The starting design was a 65-residue helical minibinder, modelled against the strands and adjoining helices and loops of an HTH arsR-type domain-containing protein from Actinomycetes. All structures and effects on binding described here were predicted by computation, and none was measured.

Target sequence: MGHGTDTKTTATARERLESVGATDVAATLQALAAPSRLRILARLLEGPCAATELAEAVGMEQSACSHQLRLLRNLGLVTGDRRGRSVVYALYDNHVAELLEQALHHVEHLRLGLRDST

Starting binder sequence: NREFSRRFLRILRRNARFMSKKPLFRAFMIDFLREDTGRDFSGLSPEALLAAFKAELDRELRALQ

This is the structural model for those sequences.
Amino acid sequence: MGHGTDTKTTATARERLESVGATDVAATLQALAAPSRLRILARLLEGPCAATELAEAVGMEQSACSHQLRLLRNLGLVTGDRRGRSVVYALYDNHVAELLEQALHHVEHLRLGLRDST
Amino acid sequence: NREFSRRFLRILRRNARFMSKKPLFRAFMIDFLREDTGRDFSGLSPEALLAAFKAELDRELRALQ
């Protein structure tokens, strides 16, 4: 077991960030910083969805939605497989789902705090 | 291809339980089972539907090796 340095058994958040790569973490968070991508991810929180139905559900033109889905897939936020005539997409894992849920809860908390701070 | 299909099915299998209470996921499971088996599973309880869905995923994963 490590002791008193970056090799200790309980790594700090800073140490974990440097180990995994701050640039890759930032790219993941940057992907969430677009309302169109958030709408896609929020729909996938409810379950997998075919690409054609997903574009309609989030109010996007199909080619634009497909472009966003490829970007999200490359960043490991969604996964997809061709099933019959369409590609079906889902969130990559429960960590992505929890990240989205925590972001929503945080913004909800801020809105309640603003309302209460008169 | 087989590798993408295996990954997708494994992710669905792992995530199914915590998604099982969502109405759109229930609809997805029913549609998935109808497409894969030709049968209507809409009459099952939530627990039975989830079990049928997981069993079908396990069957497809075995077929893909």
């Amino acid at each position: 077991m490590g002791h008193g340095t970056d090799t200790k058994t309980t790594a700090t958040a800073r140490e974990r960030l440097e180990s995994v790569g701050a640039t890759d973490v930032a790219a993941t968070l940057q992907a969430l910083a677009a309302p169109s991508r958030l709408r896609i991810l929020a729909r996938l929180l409810e379950g997998p969805c075919a690409a054609t139905e997903l574009a309609e559900a989030v109010g996007m033109e199909q080619s634009a939605c497909s472009h966003q889905l490829r970007l999200l897939r490359n960043l490991g936020l969604v996964t997809g497989d061709r099933r019959g005539r369409s590609v079906v997409y889902a969130l990559y894992d429960n960590h992505v789902a929890e990240l989205l849920e925590q972001a929503l809860h945080h913004v909800e908390h801020l809105r309640l705090g603003l309302r209460d701070s008169t | 291809n087989r590798e993408f299909s295996r990954r997708f099915l494994r992710i669905l299998r792992r995530n199914a339980r915590f998604m099982s209470k969502k109405p759109l996921f229930r609809a997805f499971m029913i549609d998935f089972l109808r497409e894969d088996t030709g049968r209507d599973f809409s009459g099952l309880s939530p627990e039975a539907l989830l079990a049928a869905f997981k069993a079908e995923l396990d069957r497809e994963l075995r077929a893909l090796q």

On the binder's first helix, Phe8 lay across target strand residues Thr79, Gly80, Asp81 and Val88, Ser5 hydrogen-bonded to target Asp81, and Ile11 rested against target Thr79 and Tyr92. Binder Met19, Lys22, Leu24 and Phe25 gathered around target Glu46, while binder Phe25 and Phe28 both met target Pro48. Target Arg83 leaned on binder Phe32 and formed salt bridges with binder Asp36 and Glu60. Each trial altered the best design so far, termed the incumbent.

In the first trial, F4H/L12G was predicted to impair binding severely. Binder Phe4 had only grazed target Asp81, and Leu12 had only grazed target Pro48 and Ala90, yet the variant could not be placed reliably. Such marginal contacts hardly explained the result. Glycine may have destabilized the first helix, although its effect was not separated from that of the histidine.

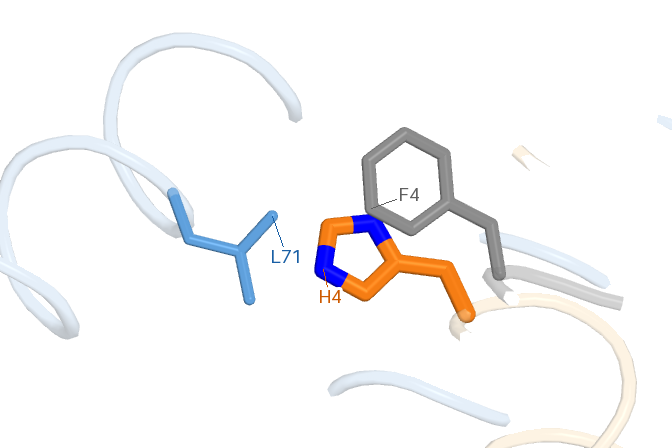
F4H near target Leu71, with the old binder superposed on the new pose, the old side chain in gray, the new one in orange and the target in blue. Each close-up shows one of several predicted models, with close polar atoms joined by dashes; the text follows the consensus of the predictions, so the two can differ.

The second trial, I11W, was predicted to impair binding. Binder Ile11 had fitted against target Thr79 and Tyr92, whereas the tryptophan variant had no dependable binding mode. The much larger indole ring probably needed more room than this part of the interface offered.

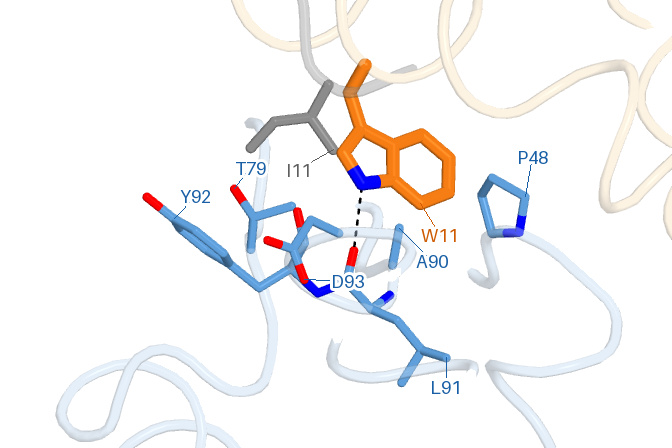
I11W with nearby target residues, including Thr79, Tyr92 and Asp93.

In the third trial, F4E was predicted to improve binding. Where the binder's phenylalanine had merely brushed target Asp81, glutamate formed a salt bridge with target Arg73. Exchanging a little-used hydrophobic ring for a complementary charge plausibly suited this edge of the site. The F4E variant became the incumbent.

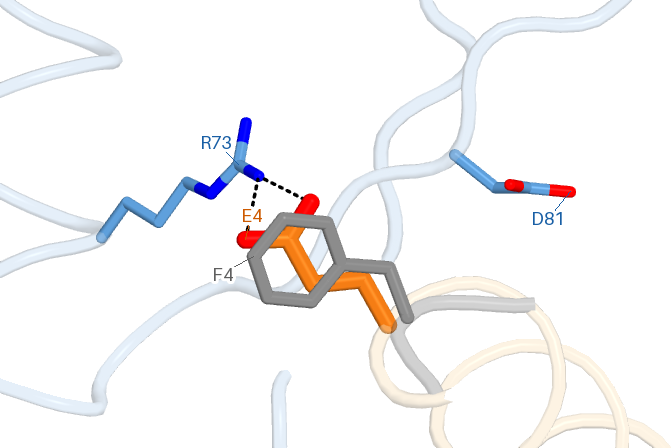
F4E beside target Arg73 and Asp81.

The fourth trial paired a reversion with another substitution, E4F/A63E, and was predicted to impair binding. The salt bridge to target Arg73 disappeared, and the restored phenylalanine found no lasting partner. Binder position 63 had no stable contact as either alanine or glutamate, so the reversion seemed the likelier cause, in agreement with the preceding trial. Glu4 was retained.

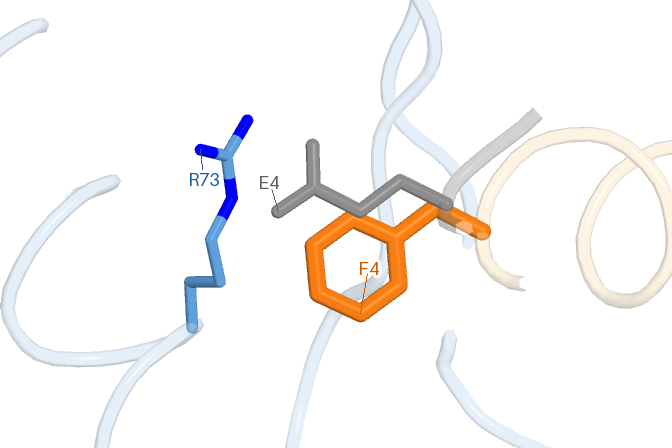
E4F beside target Arg73.

For F25M/F28L, the fifth trial, the prediction was a large impairment of binding. Binder Phe25 had shared a backbone hydrogen bond with target Glu46 and covered Pro48, while binder Phe28 had spanned target Pro48 and Val88. No credible complex emerged for the variant. Aromatic faces stack well against proline, so hydrophobicity alone may have been insufficient here, though the two substitutions could not be judged individually.

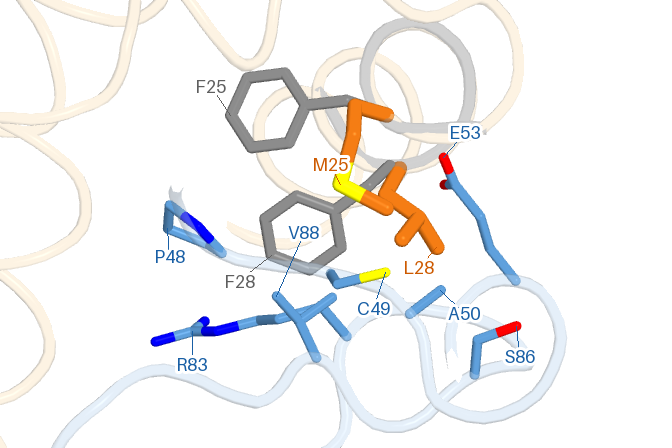
F25M/F28L near target residues including Pro48, Arg83 and Val88, with the old binder superposed on the new pose.

The sixth trial, F8I/N15G, was predicted to impair binding greatly. Binder Phe8 had covered the target strands around Gly80 and Val88, and Asn15 had lightly touched target Asp93 and Asn94. With both replaced, the binder's placement became uncertain. Branched isoleucine might have fitted the strands poorly, and glycine might have loosened the helix.

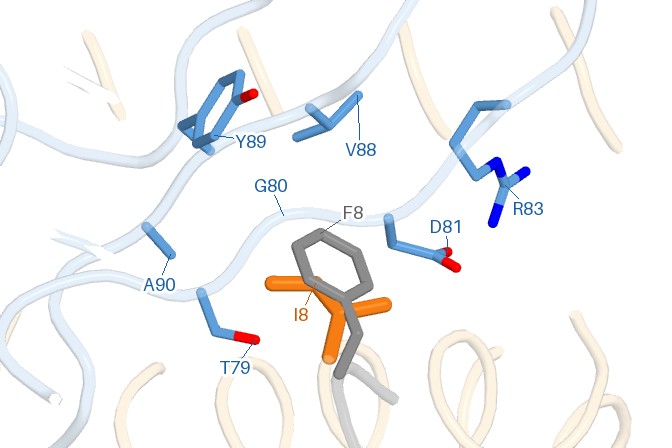
F8I over target residues including Thr79, Gly80, Asp81 and Val88.

In the seventh trial, I11A/F32R was predicted to improve binding greatly. Binder Ala11 kept the contact with target Tyr92 but gave up Thr79. Nearby, binder Arg14 gained a hydrogen bond to the backbone of target Tyr92 and contact with Asp93, and binder Phe8 extended to target Tyr89, although the salt bridge from binder Glu4 to target Arg73 was lost. Binder Arg32 lay against target Arg83 as phenylalanine had, now bringing like charges together.

The smaller residue at position 11 may have let the first helix settle more closely, while the contacts at position 32 offered no obvious advantage. Neither substitution was tested alone, however, and both were carried forward with F4E in the new incumbent.

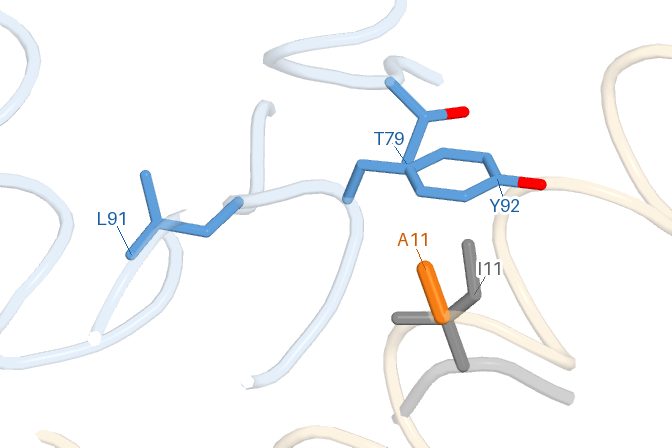
I11A beside target Thr79, Leu91 and Tyr92.

A large impairment of binding was predicted for the eighth trial, F8M/K22N. Besides removing the binder's ring from the target strands, it removed Lys22, which had formed salt bridges with target Glu46 and Glu101 and a hydrogen bond to the backbone of Leu45. The variant had no well-defined position on the target. Flexible methionine lacks a flat face and asparagine lacks lysine's reach and charge, so either could have been responsible.

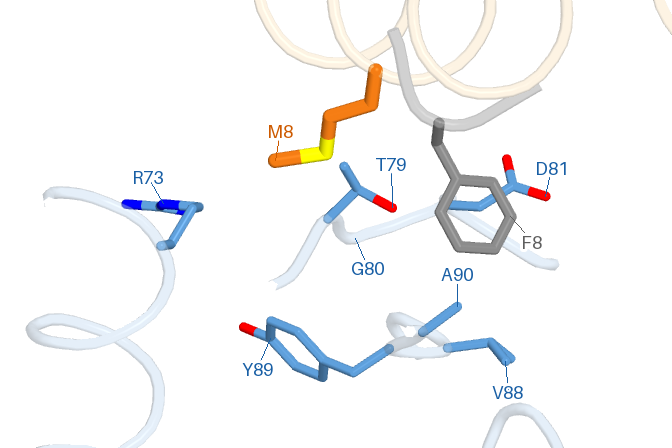
F8M with target residues including Thr79, Gly80, Val88 and Tyr89.

The ninth trial made the single substitution F8Q, which was predicted to impair binding severely. Binder Phe8 had contacted target Thr79, Gly80, Asp81, Val88 and Tyr89, and with glutamine no trustworthy arrangement remained. This isolated the importance of position 8. Because glycine has no side chain, target Gly80 probably left a shallow platform better covered by a ring than by a polar amide.

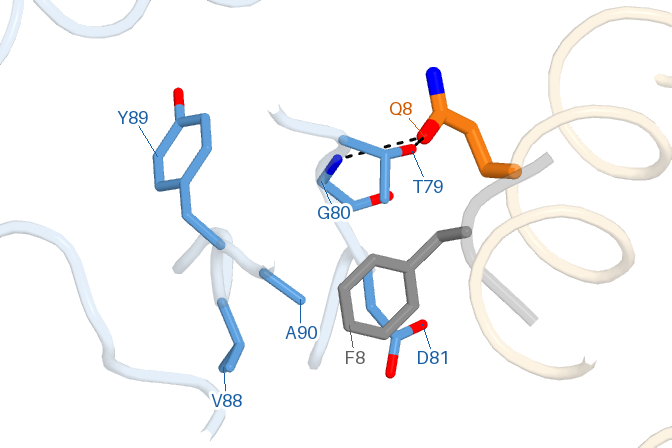
F8Q over target Thr79, Gly80, Asp81, Val88, Tyr89 and Ala90.

In the tenth trial, M19S/L24Y was predicted to impair binding markedly. Binder Met19 had nestled against target Leu45 and Leu91, but serine scarcely reached Leu45. Binder Tyr24 kept leucine's contact with target Glu46 and added Arg43, while binder Ala11 parted from target Tyr92. Uncovering the target's leucines was a plausible cost, although the tyrosine could also have contributed.

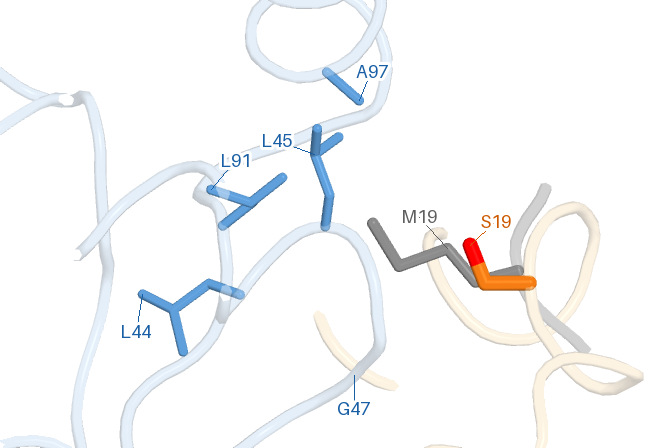
M19S among target Leu44, Leu45, Gly47, Leu91 and Ala97.

F18S/L24N, the eleventh trial, was predicted to impair binding by a wide margin. Serine lost the contact of binder Phe18 with target Asn94, whereas Asn24 stayed against target Glu46. Binder Ala11 left target Tyr92, and binder Arg14 lost its hydrogen bond there and its contact with Asp93. New polar links, from binder Glu4 to target Arg73 and the Gly80 backbone and from binder Arg7 to target Tyr92, evidently did not compensate. The pattern suggested that the first helix had shifted as hydrophobic bulk was removed.

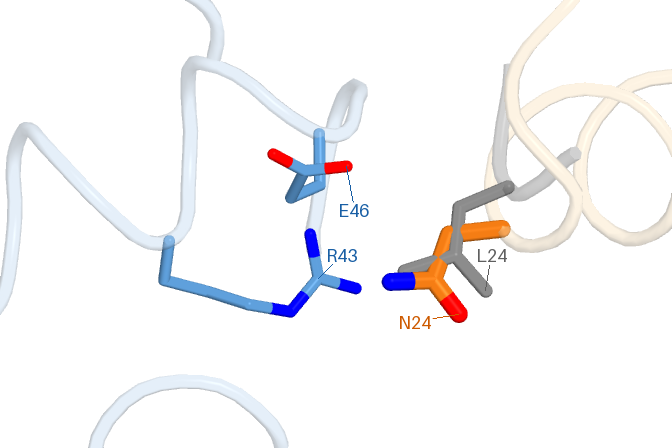
L24N beside target Arg43 and Glu46.

The twelfth trial introduced R7Q/L24Y and was predicted to impair binding strongly. Binder Gln7 still touched target Tyr92 and binder Tyr24 still touched target Glu46, with the only loss falling between binder Phe28 and target Val88. These contacts did not account for so large an effect. Every replacement of Leu24 had fared badly, but always in company with another substitution.

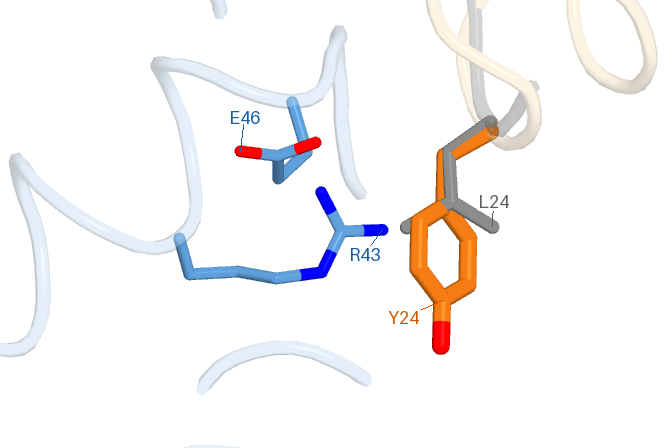
L24Y beside target Arg43 and Glu46.

With F8N in the thirteenth trial, binding was predicted to be severely impaired. The broad contact of binder Phe8 with the target strands gave way to a complex that could not be modelled with confidence. Asparagine, polar like glutamine and shorter still, presumably could not span the surface from target Thr79 to Val88.

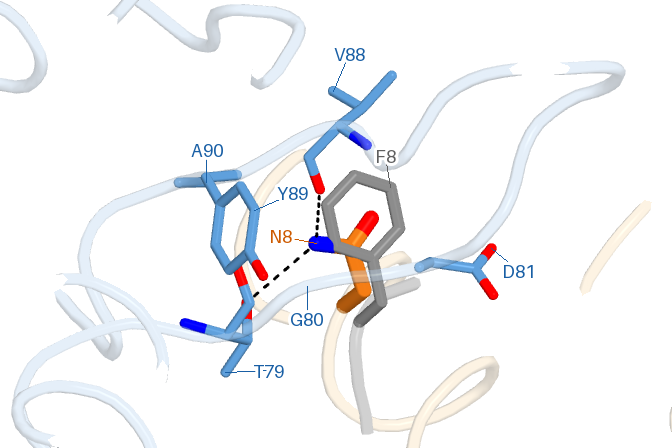
F8N over target residues including Thr79, Gly80, Asp81 and Val88.

In the fourteenth trial, A11L/R32H was predicted to impair binding greatly. Binder His32 remained against target Arg83 without the clash of charges, and binder Leu11 touched target Asp93 as well as Tyr92. However, binder Arg14 and Asn15 lost their hydrogen bonds to the backbones of target Tyr92 and Leu91, respectively, and Arg14 left Asp93. Side-chain links appeared instead, joining binder Glu4, Arg7 and Asn15 to target Arg73, Tyr92 and Asn94 in turn. Leucine may have propped the helix away from the target backbone, though a contribution from histidine could not be excluded.

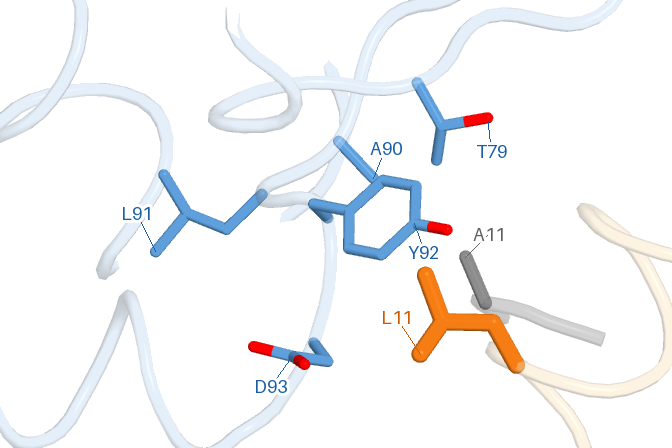
A11L with target Thr79, Ala90, Leu91, Tyr92 and Asp93.

The fifteenth trial, R14Y/F28L, brought a large predicted impairment of binding. Binder Arg14 had engaged the target loop at Tyr92 and Asp93, and binder Phe28 had covered target Pro48 and Val88. The variant's placement was too uncertain for new contacts to be read. Loss of arginine's hydrogen bond, loss of the ring against proline, or both could have been responsible.

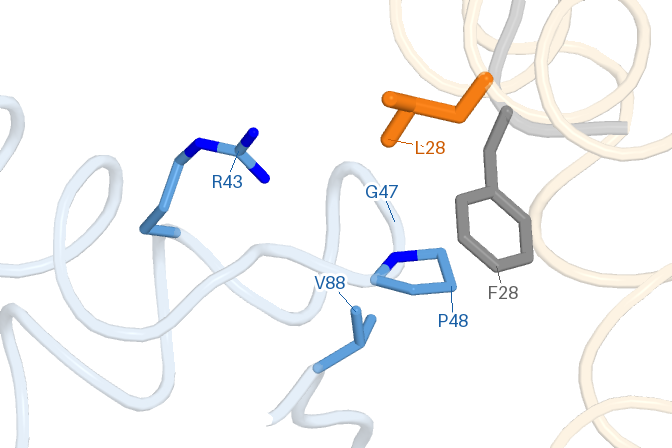
F28L near target Arg43, Gly47, Pro48 and Val88.

In the sixteenth trial, F8Y was predicted to impair binding, though less than the other substitutions at this position. Binder Tyr8 still lay on target Thr79, Gly80, Asp81 and Val88 but no longer reached Tyr89. Binder Ala11 also lost target Tyr92, and binder Phe28 lost target Val88. The ring apparently preserved the binding mode, while accommodating its hydroxyl may have disturbed the neighbouring packing.

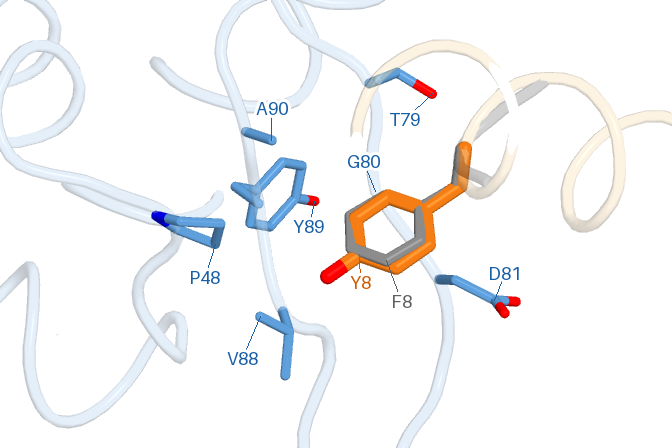
F8Y with target residues including Pro48, Gly80, Val88 and Tyr89.

N15E/E60N, the seventeenth trial, was predicted to impair binding sharply. Binder Glu15 hydrogen-bonded to the backbone of target Asn94 in place of Leu91, and binder Asn60 gave up the salt bridge to target Arg83. Binder Ala11 and Arg14 again lost interactions with the target loop at Tyr92 and Asp93, although binder Glu4 regained target Arg73 and binder Leu24 reached target Arg43. A displaced first helix and weaker charge pairing around Arg83 were both plausible causes.

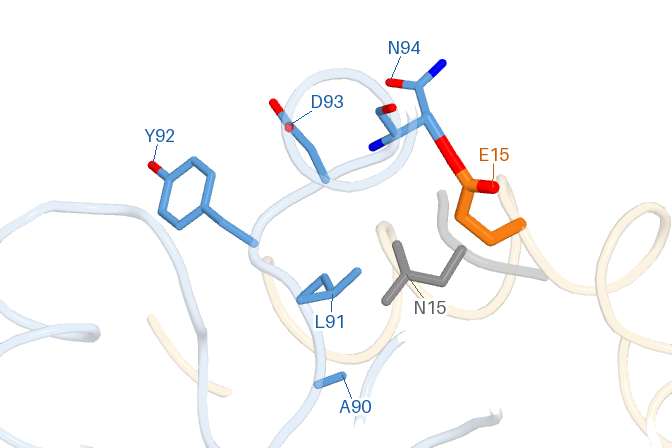
N15E beside target Ala90, Leu91, Tyr92, Asp93 and Asn94.

The best design overall was the incumbent from the seventh trial, carrying F4E/I11A/F32R. It had a confidently modelled interface and was predicted to bind far better than the starting design.

Final binder sequence: NREESRRFLRALRRNARFMSKKPLFRAFMIDRLREDTGRDFSGLSPEALLAAFKAELDRELRALQ

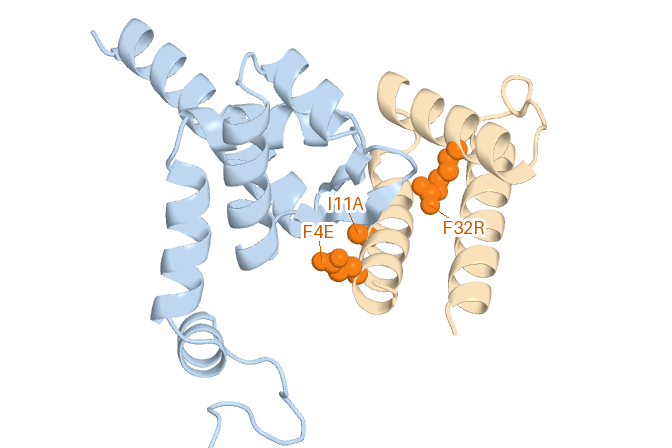
The final complex, with the target in pale blue, the binder in pale orange and the F4E/I11A/F32R side chains as orange spheres.

The predictions most clearly favored phenylalanine at binder position 8, lying across the target strands around Gly80 and Val88, where even tyrosine fell short. They also pointed to a small residue at position 11, with binder Arg14 and Asn15 reaching the target backbone at Tyr92 and Leu91. Glutamate was preferred to phenylalanine at position 4, although its salt bridge did not persist in the final model.

On the less direct evidence of paired substitutions, the predictions favored aromatic rings at binder positions 25 and 28 against target Pro48, hydrophobic side chains at 18, 19 and 24, a lysine at 22 near target Glu46 and Glu101, and an acid at 60. That acid joined binder Glu35 and Asp36 around target Arg83, which may have made the neighbouring binder Arg32 tolerable. The changes to avoid were polar residues at position 8, bulk at position 11 and, more tentatively, glycine within the first helix or the trimming of hydrophobic side chains. New polar links elsewhere did not rescue predicted binding when the first helix lost its close fit against the target's Tyr92 loop.